# Designing a minibinder for a Nitrospirota DUF507 protein

A binder at this site has to cover greasy side chains interspersed with charged ones, burying the former without stranding the latter away from water or a partner. The target is a DUF507 domain-containing protein from unclassified Nitrospirota, possibly a single domain of it.

Target sequence: MRLSDDKATHLSHVILDSLLGAPGVTPKTDRESILREVKRILYAELHVEEEVDAAARKKLASLSRQLPEGSPEWAVRYQVYFREEMNRRGRLFMGA

The starting minibinder has 77 residues, forming two helices followed by a short strand.

Starting sequence: SEREEREARDVVEEALEPAIERLEERLEEEEREGRSREEEEFYRDDIRELKRLFNGLLRALVRVFLRFFRLDGRRSQ

The two are predicted to dock like this:
């Protein structure tokens, strides 16, 4: 599903406004520059599953023994590689 | 330093929770009207994605915070 630009822009503004509203917080640069970076991060995180999937598939393709895609052995290794890549990106826990 | 990162993480986390709450309020308004089933699903997906991405966004935004903001009440001036 494609994320609409209006939604991404709105979420970015909500996040940035909340940060600027925090006591003792002072921006070092202009709002538009910070907003652009927040949007970039938001887009990157919304697509992280696609990036992790691609990394897991690339690792599977690099094995000296090729496993047929969709086979049970392929699926087990895919899940292992997917989880390893998610962990490397810091997505181990959803809370205590 | 770990102290600076912990303080930045607290600020960012406190910013992300109200953002999620606002989206949940918007979903409730859309559900109440009942005419925007596509909007309801879109908001529901956005909320689900933000919650799923929470830890990744938190880590990325902490880095943005440390680079582009300063905490004057908790830091040496």
């Amino acid at each position: 599903m494609r994320l609409s630009d209006d939604k991404a822009t709105h979420l970015s503004h909500v996040i940035l406004d909340s940060l600027l509203g925090a006591p003792g917080v002072t921006p070092k640069t202009d709002r538009e520059s910070i907003l652009r970076e927040v949007k970039r991060i938001l887009y990157a995180e919304l697509h992280v599953e696609e990036e992790v999937d691609a990394a897991a598939r690339k690792k599977l393709a690099s094995l000296s023994r090729q496993l047929p895609e969709g086979s049970p052995e392929w699926a087990v290794r895919y899940q292992v590689y997917f989880r390893e890549e998610m962990n490397r990106r810091g997505r181990l826990f959803m809370g205590a | 330093s770990e102290r600076e990162e912990r303080e930045a993480r607290d600020v960012v986390e406190e910013a992300l929770e109200p953002a999620i709450e606002r989206l949940e309020e918007r979903l409730e308004e859309e559900e109440r009207e009942g005419r925007s089933r596509e909007e309801e699903e879109f908001y529901r997906d956005d909320i689900r994605e933000l919650k799923r991405l929470f830890n990744g966004l938190l880590r990325a935004l902490v880095r943005v915070f440390l680079r582009f903001f300063r905490l004057d009440g908790r830091r040496s001036q």

Every structure and outcome here is computed, and no affinity has been measured. Mutations always refer to the binder, and each design is compared with the parent, the best design up to that point.

## 1. p.Glu5Arg/p.Arg22Lys

Both positions lie in the first helix, where Glu5 has no lasting contact and Arg22 only grazes target Val14. The predicted interaction between the target and this variant is essentially unaffected. Neither new side chain engages the target, which probably explains the indifference. The starting design remains the parent.

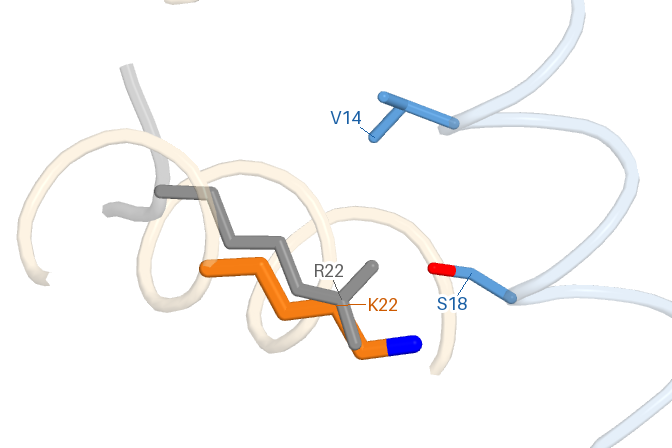
The p.Arg22Lys site near target Val14 and Ser18, with the old side chain gray, the new one orange and target residues blue. Throughout, dashed lines are the polar contacts of just the one model drawn; the text follows the consensus of the predictions, so the two can differ.

## 2. p.Asp46Glu/p.Asn55Pro

In the second helix, Asp46 forms a salt bridge with target Lys7, while Asn55 brushes target Gly90 and Met94. The modelled effect on binding is a large improvement.

The longer Glu46 lies against target Lys7, His10 and Leu11, hydrogen bonding to His10 and the Leu11 backbone. Pro55 meets target Arg91 and Leu92, and binder Leu50 gains target Leu11. Extra reach and new nonpolar contact may both help, though their shares cannot be separated. This design becomes the parent.

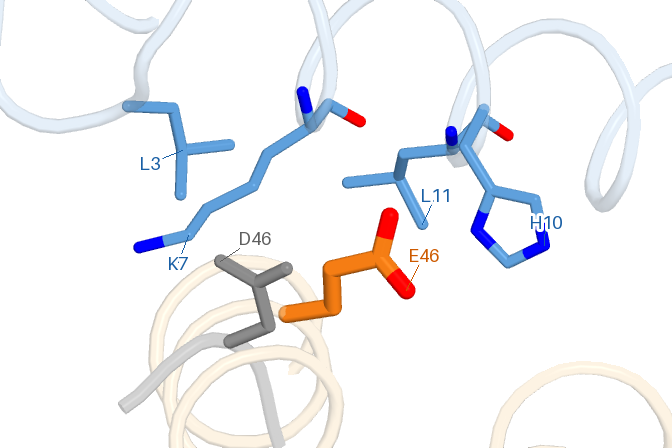
The p.Asp46Glu site with target Leu3, Lys7, His10 and Leu11.

## 3. p.Glu49Ala/p.Phe68Leu/p.Arg70Glu

Binder Glu49 touches target Arg2 and Leu3 and sits near the target's own Glu49. Phe68 rests against target Thr29, Ile34 and Glu37, and Arg70 against target Lys28. Relative to the parent, these mutations strengthen the predicted association.

Ala49 keeps target Leu3 while removing a like-charge pairing, and Glu70 puts an acid beside target Lys28, so better electrostatics is a plausible cause. Leu68 gives up Thr29, but the backbone hydrogen bonds from positions 68 and 70 to target Lys28 and Thr26 persist. Binder Leu50 also gains target Ile15. All three mutations carry forward.

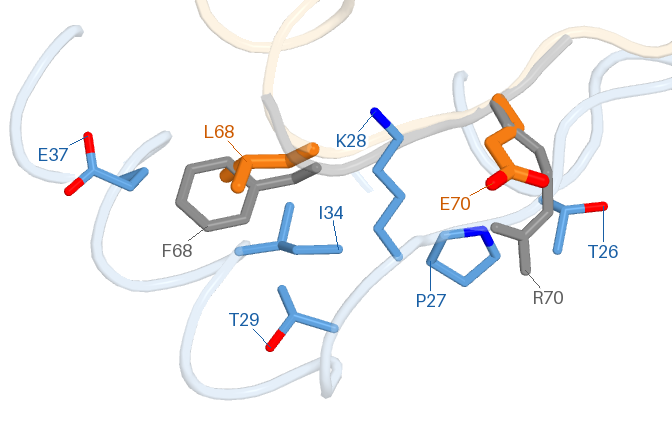
The p.Phe68Leu/p.Arg70Glu sites with target Thr26, Lys28, Thr29, Ile34 and Glu37.

## 4. p.Leu50Ala/p.Leu57Phe/p.Leu61Arg

These second-helix leucines cover target Leu11 and Ile15 (Leu50), Leu42 and Glu45 (Leu57), and Ile15 again (Leu61). Introducing the mutations is expected to lower binding sharply.

In a shifted pose, Ala50 loses its contacts and Phe57 meets target Ile15, Ile41 and Leu42. Arg61 pairs with target Glu45 but also approaches target Arg91. The salt bridge seems poor compensation for disturbing a hydrophobic patch, and the parent stands.

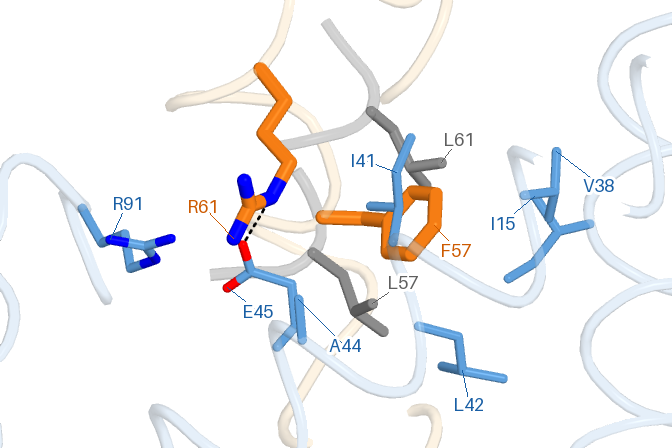
The p.Leu61Arg/p.Leu57Phe sites with target Ile15, Ile41, Leu42, Glu45 and Arg91, the parent overlaid on the new pose.

## 5. p.Glu46Gln/p.Leu53Tyr/p.Phe69Ala

Glu46 hydrogen bonds to target His10 and Leu11, and Leu53 lies against target Glu45, Leu46 and Glu49. Phe69, in the strand, covers target Val25, Pro27 and Ile34. Variant versus parent in predicted binding: advantage to the parent.

Gln46 preserves the hydrogen bonds, and Tyr53 adds one to the target Met1 backbone. Ala69, however, only skims its neighbours, making the missing ring the likeliest cost among the three changes.

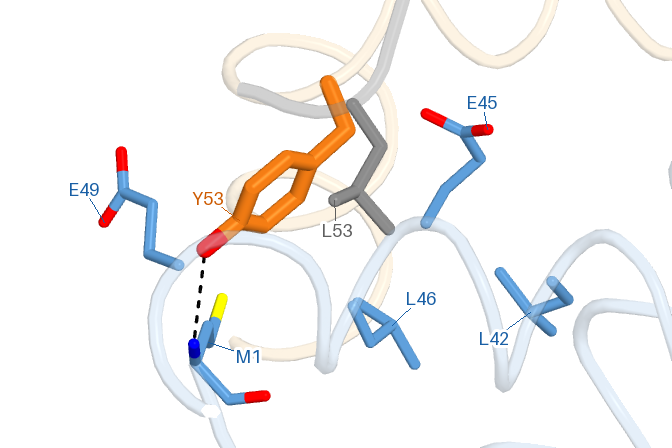
The p.Leu53Tyr site with target Met1, Glu45, Leu46 and Glu49.

## 6. p.Ala15Phe/p.Asp45Ile/p.Leu53Lys

Ala15 sits against target Ser18 and Leu19, Asp45 forms a salt bridge with target Lys7, and Leu53 contacts target Glu45, Leu46 and Glu49. The computed interaction with the target suffers badly, so the parent stays.

The binder moves, taking Phe15 to target Ala22 and Pro23 and Ile45 to target Met1, while Lys53 scarcely reaches target Glu49. Crowding at position 15, the broken salt bridge and lost packing at 53 could each be responsible.

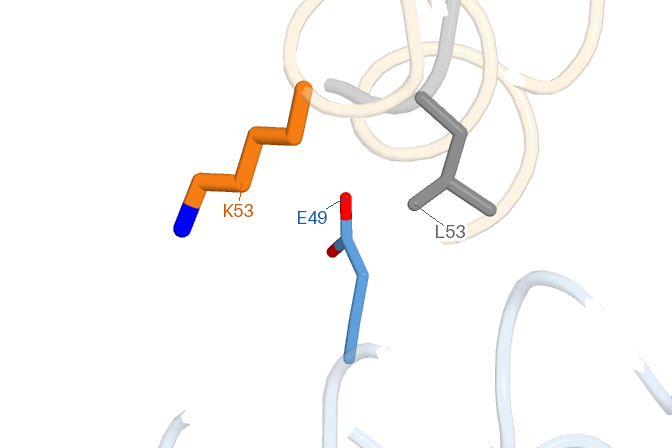
The p.Leu53Lys site with target Glu49, the parent overlaid on the new pose.

## 7. p.Ala49Glu/p.Arg52Lys/p.Leu68Phe

Ala49 touches target Leu3, Arg52 contacts target Met1 and pairs with target Glu49, and Leu68 lies against target Ile34 and Glu37. The modelled effect on binding is an impairment, and the parent is kept.

Lys52 retains the salt bridge and Phe68 regains target Thr29. Binder Glu49 hydrogen bonds to the target Met1 backbone but again lies near target Glu49, so repulsion may outweigh these gains.

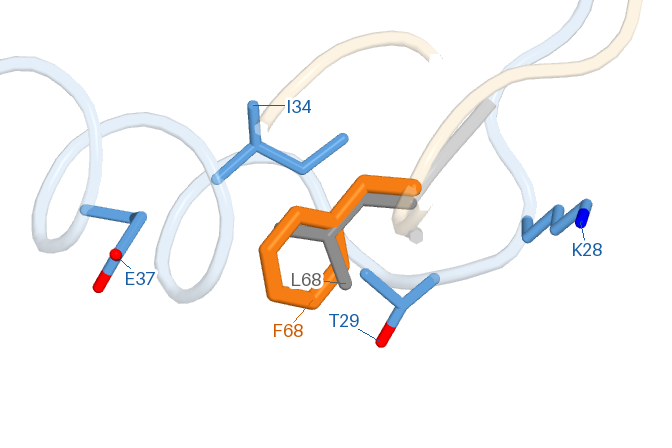
The p.Leu68Phe site with target Lys28, Thr29, Ile34 and Glu37.

## 8. p.Leu50Val/p.Phe69Tyr

Leu50 spans target Leu11 and Ile15, and Phe69 covers target Val25, Pro27 and Ile34. Relative to the parent, this pair greatly weakens the predicted association and is dropped.

The shorter Val50 reaches only Leu11, and binder Leu61 also lets go of target Ile15. Tyr69 adds target Leu20 and Thr26 but brings a hydroxyl into largely nonpolar surroundings. Uncovering Ile15 or burying that hydroxyl could explain the loss.

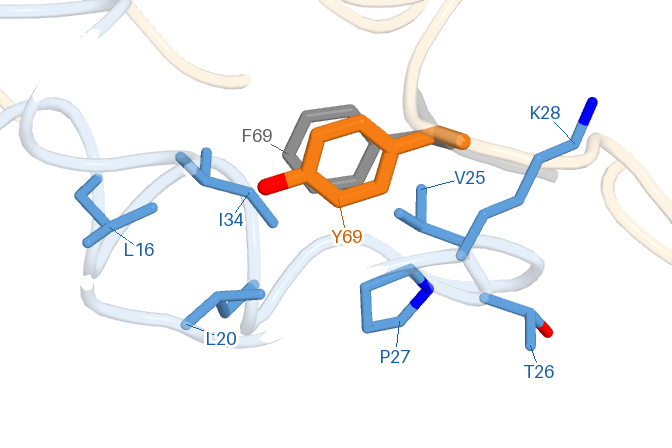
The p.Phe69Tyr site with target Leu20, Val25, Thr26, Pro27 and Ile34.

## 9. p.Arg26Tyr/p.Phe69Leu

Arg26, in the first helix, has no lasting target contact, whereas Phe69 fits among target Val25, Pro27 and Ile34. Introducing these mutations is expected to lower binding, leaving the parent in place.

Tyr26 is equally unengaged, which points toward position 69. Leu69 keeps Pro27 and Ile34 but trades Val25 for target Leu19, suggesting that this pocket needs the right shape as well as hydrophobicity.

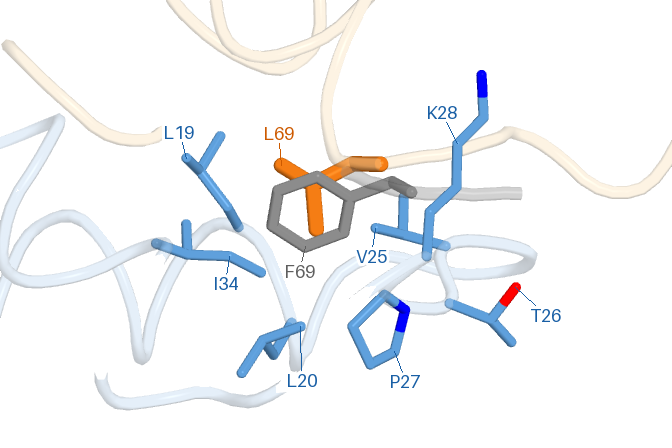
The p.Phe69Leu site with target Leu19, Val25, Pro27 and Ile34.

## 10. p.Ala60Val/p.Glu70Gln

Ala60 rests on target Ile41, and Glu70 lies beside target Lys28 while bonding to the target Thr26 backbone. In the predicted comparison, the parent has the advantage and is retained.

Gln70 keeps the backbone bond but loses Lys28. Val60 still touches Ile41, although neighbouring binder Leu61 leaves target Ile15. Either the missing charge or the added branched bulk may be the cause.

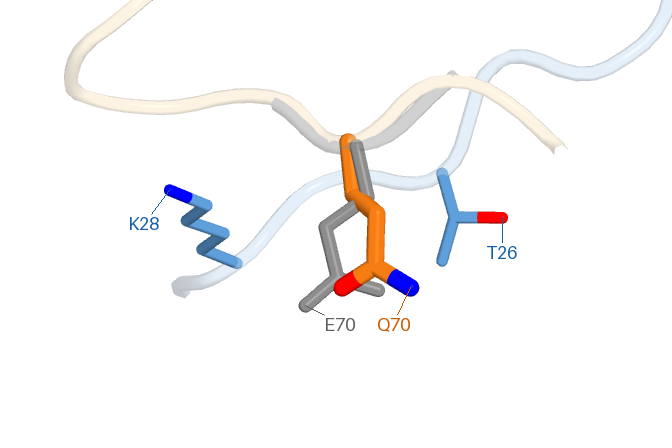
The p.Glu70Gln site with target Thr26 and Lys28.

## 11. p.Arg63Pro/p.Phe65Met/p.Leu68Arg

Late in the second helix, Arg63 makes no steady contact, Phe65 touches target Val25, and Leu68 meets target Ile34 and Glu37. The modelled interaction with the target is about the same, so the parent stays.

Met65 reaches target Leu19 and Val25. Arg68 keeps Ile34, hydrogen bonds to target Thr29 and forms a salt bridge with Glu37. Pro63 contacts nothing on the target, and binder Ala60 loses target Ile41, so gains and losses may cancel.

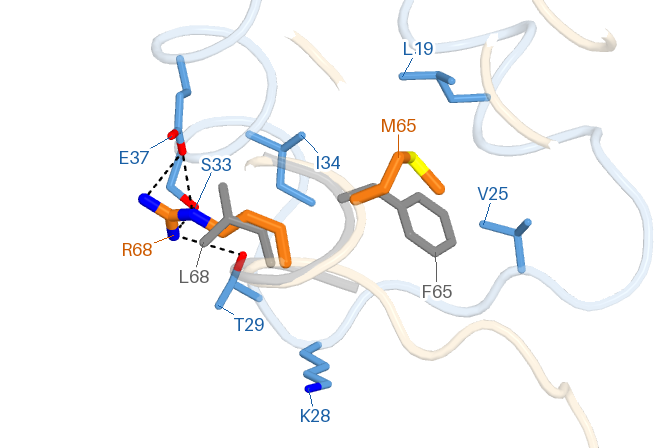
The p.Leu68Arg/p.Phe65Met sites with target Leu19, Val25, Thr29, Ile34 and Glu37.

## 12. p.Glu46Ile/p.Arg48Glu/p.Arg52Lys

Glu46 hydrogen bonds to target His10 and Leu11. Both arginines touch target Met1, and Arg52 also pairs with target Glu49. The computed effect on binding is probably a wash, and the parent is unchanged.

Ile46 contacts target Lys7, His10 and Leu11 without those hydrogen bonds, suggesting that packing can stand in for them. Glu48 barely reaches Met1, and Lys52 keeps Met1 but not the salt bridge.

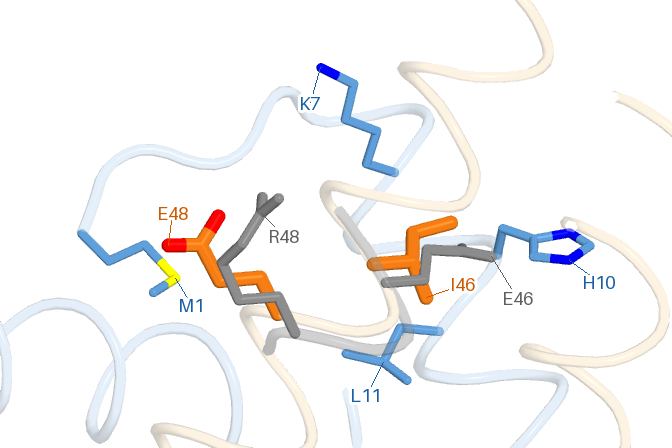
The p.Glu46Ile/p.Arg48Glu sites with target Met1, Lys7, His10 and Leu11.

## 13. p.Ala49Glu/p.Arg52Lys/p.Arg75Gln

Ala49 touches target Leu3, Arg52 engages target Met1 and Glu49, and Arg75, in the tail, grazes target Pro23. Relative to the parent, the mutations weaken the predicted association and are not kept.

Gln75 has no steady partner, and Lys52 holds the salt bridge. As in design 7, binder Glu49 approaches target Glu49 and binder Glu46 loses packing against target Leu11. Since Lys52 is tolerated in design 12, the acid is the stronger suspect.

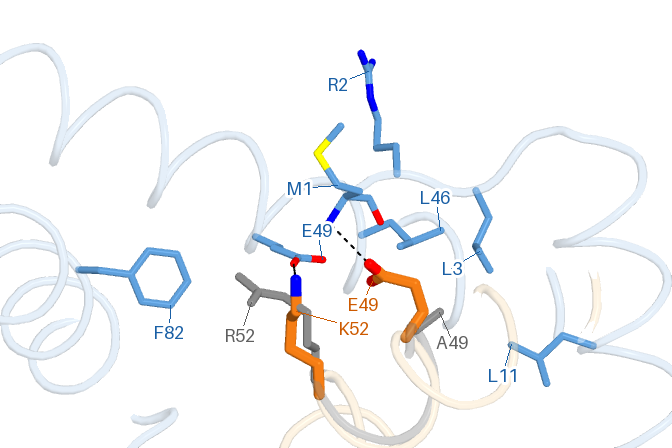
The p.Arg52Lys/p.Ala49Glu sites with target Met1, Leu3, Glu49 and Phe82.

## 14. p.Arg22Gln/p.Leu61Val/p.Leu68Tyr

In this parent, Arg22 hydrogen bonds to target Ser18, Leu61 touches target Ile15, and Leu68 meets target Ile34 and Glu37. Introducing these mutations is expected to leave binding roughly intact, so the parent stays.

Gln22 loses its contact, Val61 reaches target Ile15, Leu19 and Ile41, and Tyr68 adds target Thr29. Position 68 appears permissive, perhaps because every residue tried there preserves the backbone bond to target Lys28.

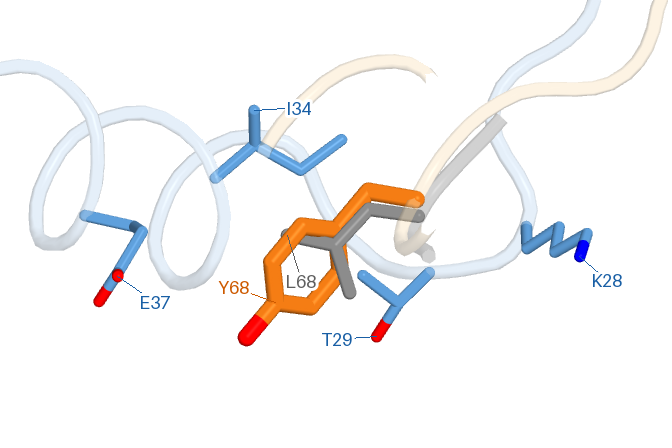
The p.Leu68Tyr site with target Lys28, Thr29, Ile34 and Glu37.

## 15. p.Arg22Val/p.Glu46Ile/p.Phe69Asn

Arg22 bonds to target Ser18, Glu46 bonds to target His10 and Leu11, and Phe69 covers target Val25, Pro27 and Ile34. The predicted comparison goes to the parent, which is retained.

Val22 makes no lasting contact, Ile46 packs as in design 12, and Asn69 loses Ile34. Changes at 22 and 46 have been tolerated elsewhere, so the small polar residue at 69 is the probable liability.

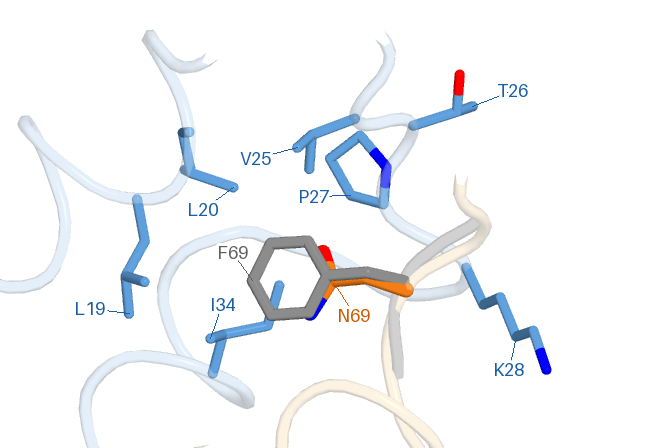
The p.Phe69Asn site with target Val25, Pro27 and Ile34.

## 16. p.Pro18Val/p.Arg52Lys/p.Ser76Phe

Neither Pro18 in the first helix nor Ser76 in the tail holds a target contact, while Arg52 engages target Met1 and Glu49. The predicted interaction with the target benefits, and all three mutations are kept.

Val18 meets target Ser18, which also gains a hydrogen bond involving the binder Ala19 backbone. Lys52 keeps its partners and adds target Phe82, while Phe76 stays unengaged. Lys52 brings no gain in its earlier combinations, so removing a helical proline may be what helps, though no design isolates it.

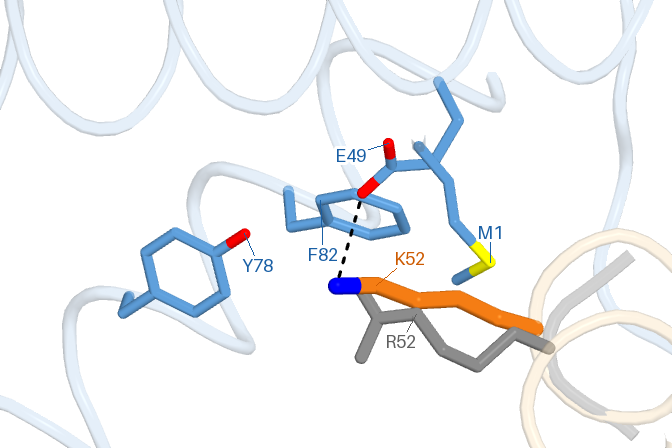
The p.Arg52Lys site with target Met1, Glu49, Tyr78 and Phe82.

## What the predictions favor

Design 16 is the best overall, with a confidently modelled interface and predicted binding far better than the start. It combines the mutations of designs 2, 3 and 16.

Final sequence: SEREEREARDVVEEALEVAIERLEERLEEEEREGRSREEEEFYRDEIRALKKLFPGLLRALVRVFLRLFELDGRRFQ

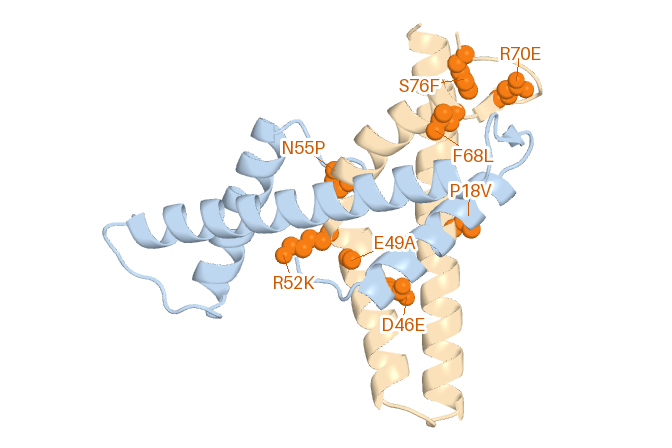
The final complex, with the target pale blue, the binder pale orange and side chains that differ from the start as orange spheres.

These preferences are inferred from mutations made in groups. The predictions favor a hydrophobic second helix, with leucines at binder positions 50, 53 and 57 against target Leu11, Ile15, Leu46 and Leu42, and leucine or valine at 61. They also favor Phe69 among target Val25, Pro27 and Ile34, flanked by backbone hydrogen bonds to target Thr26 and Lys28.

Around this core, the best model places Asp45 by target Lys7, Glu46 by His10, a basic residue at 52 by target Glu49, and Glu70 by Lys28. Pro55 meets the target's Arg91 to Phe93 loop, and Ala15 and Val18 sit against target Ser18. Position 46 also accepts isoleucine, and 68 accepts varied large side chains.

The predictions argue against an acid at binder position 49, where alanine is preferred, and against shortening Leu50, putting charges at 53 or 61, or replacing Phe69 with alanine, leucine, asparagine or tyrosine.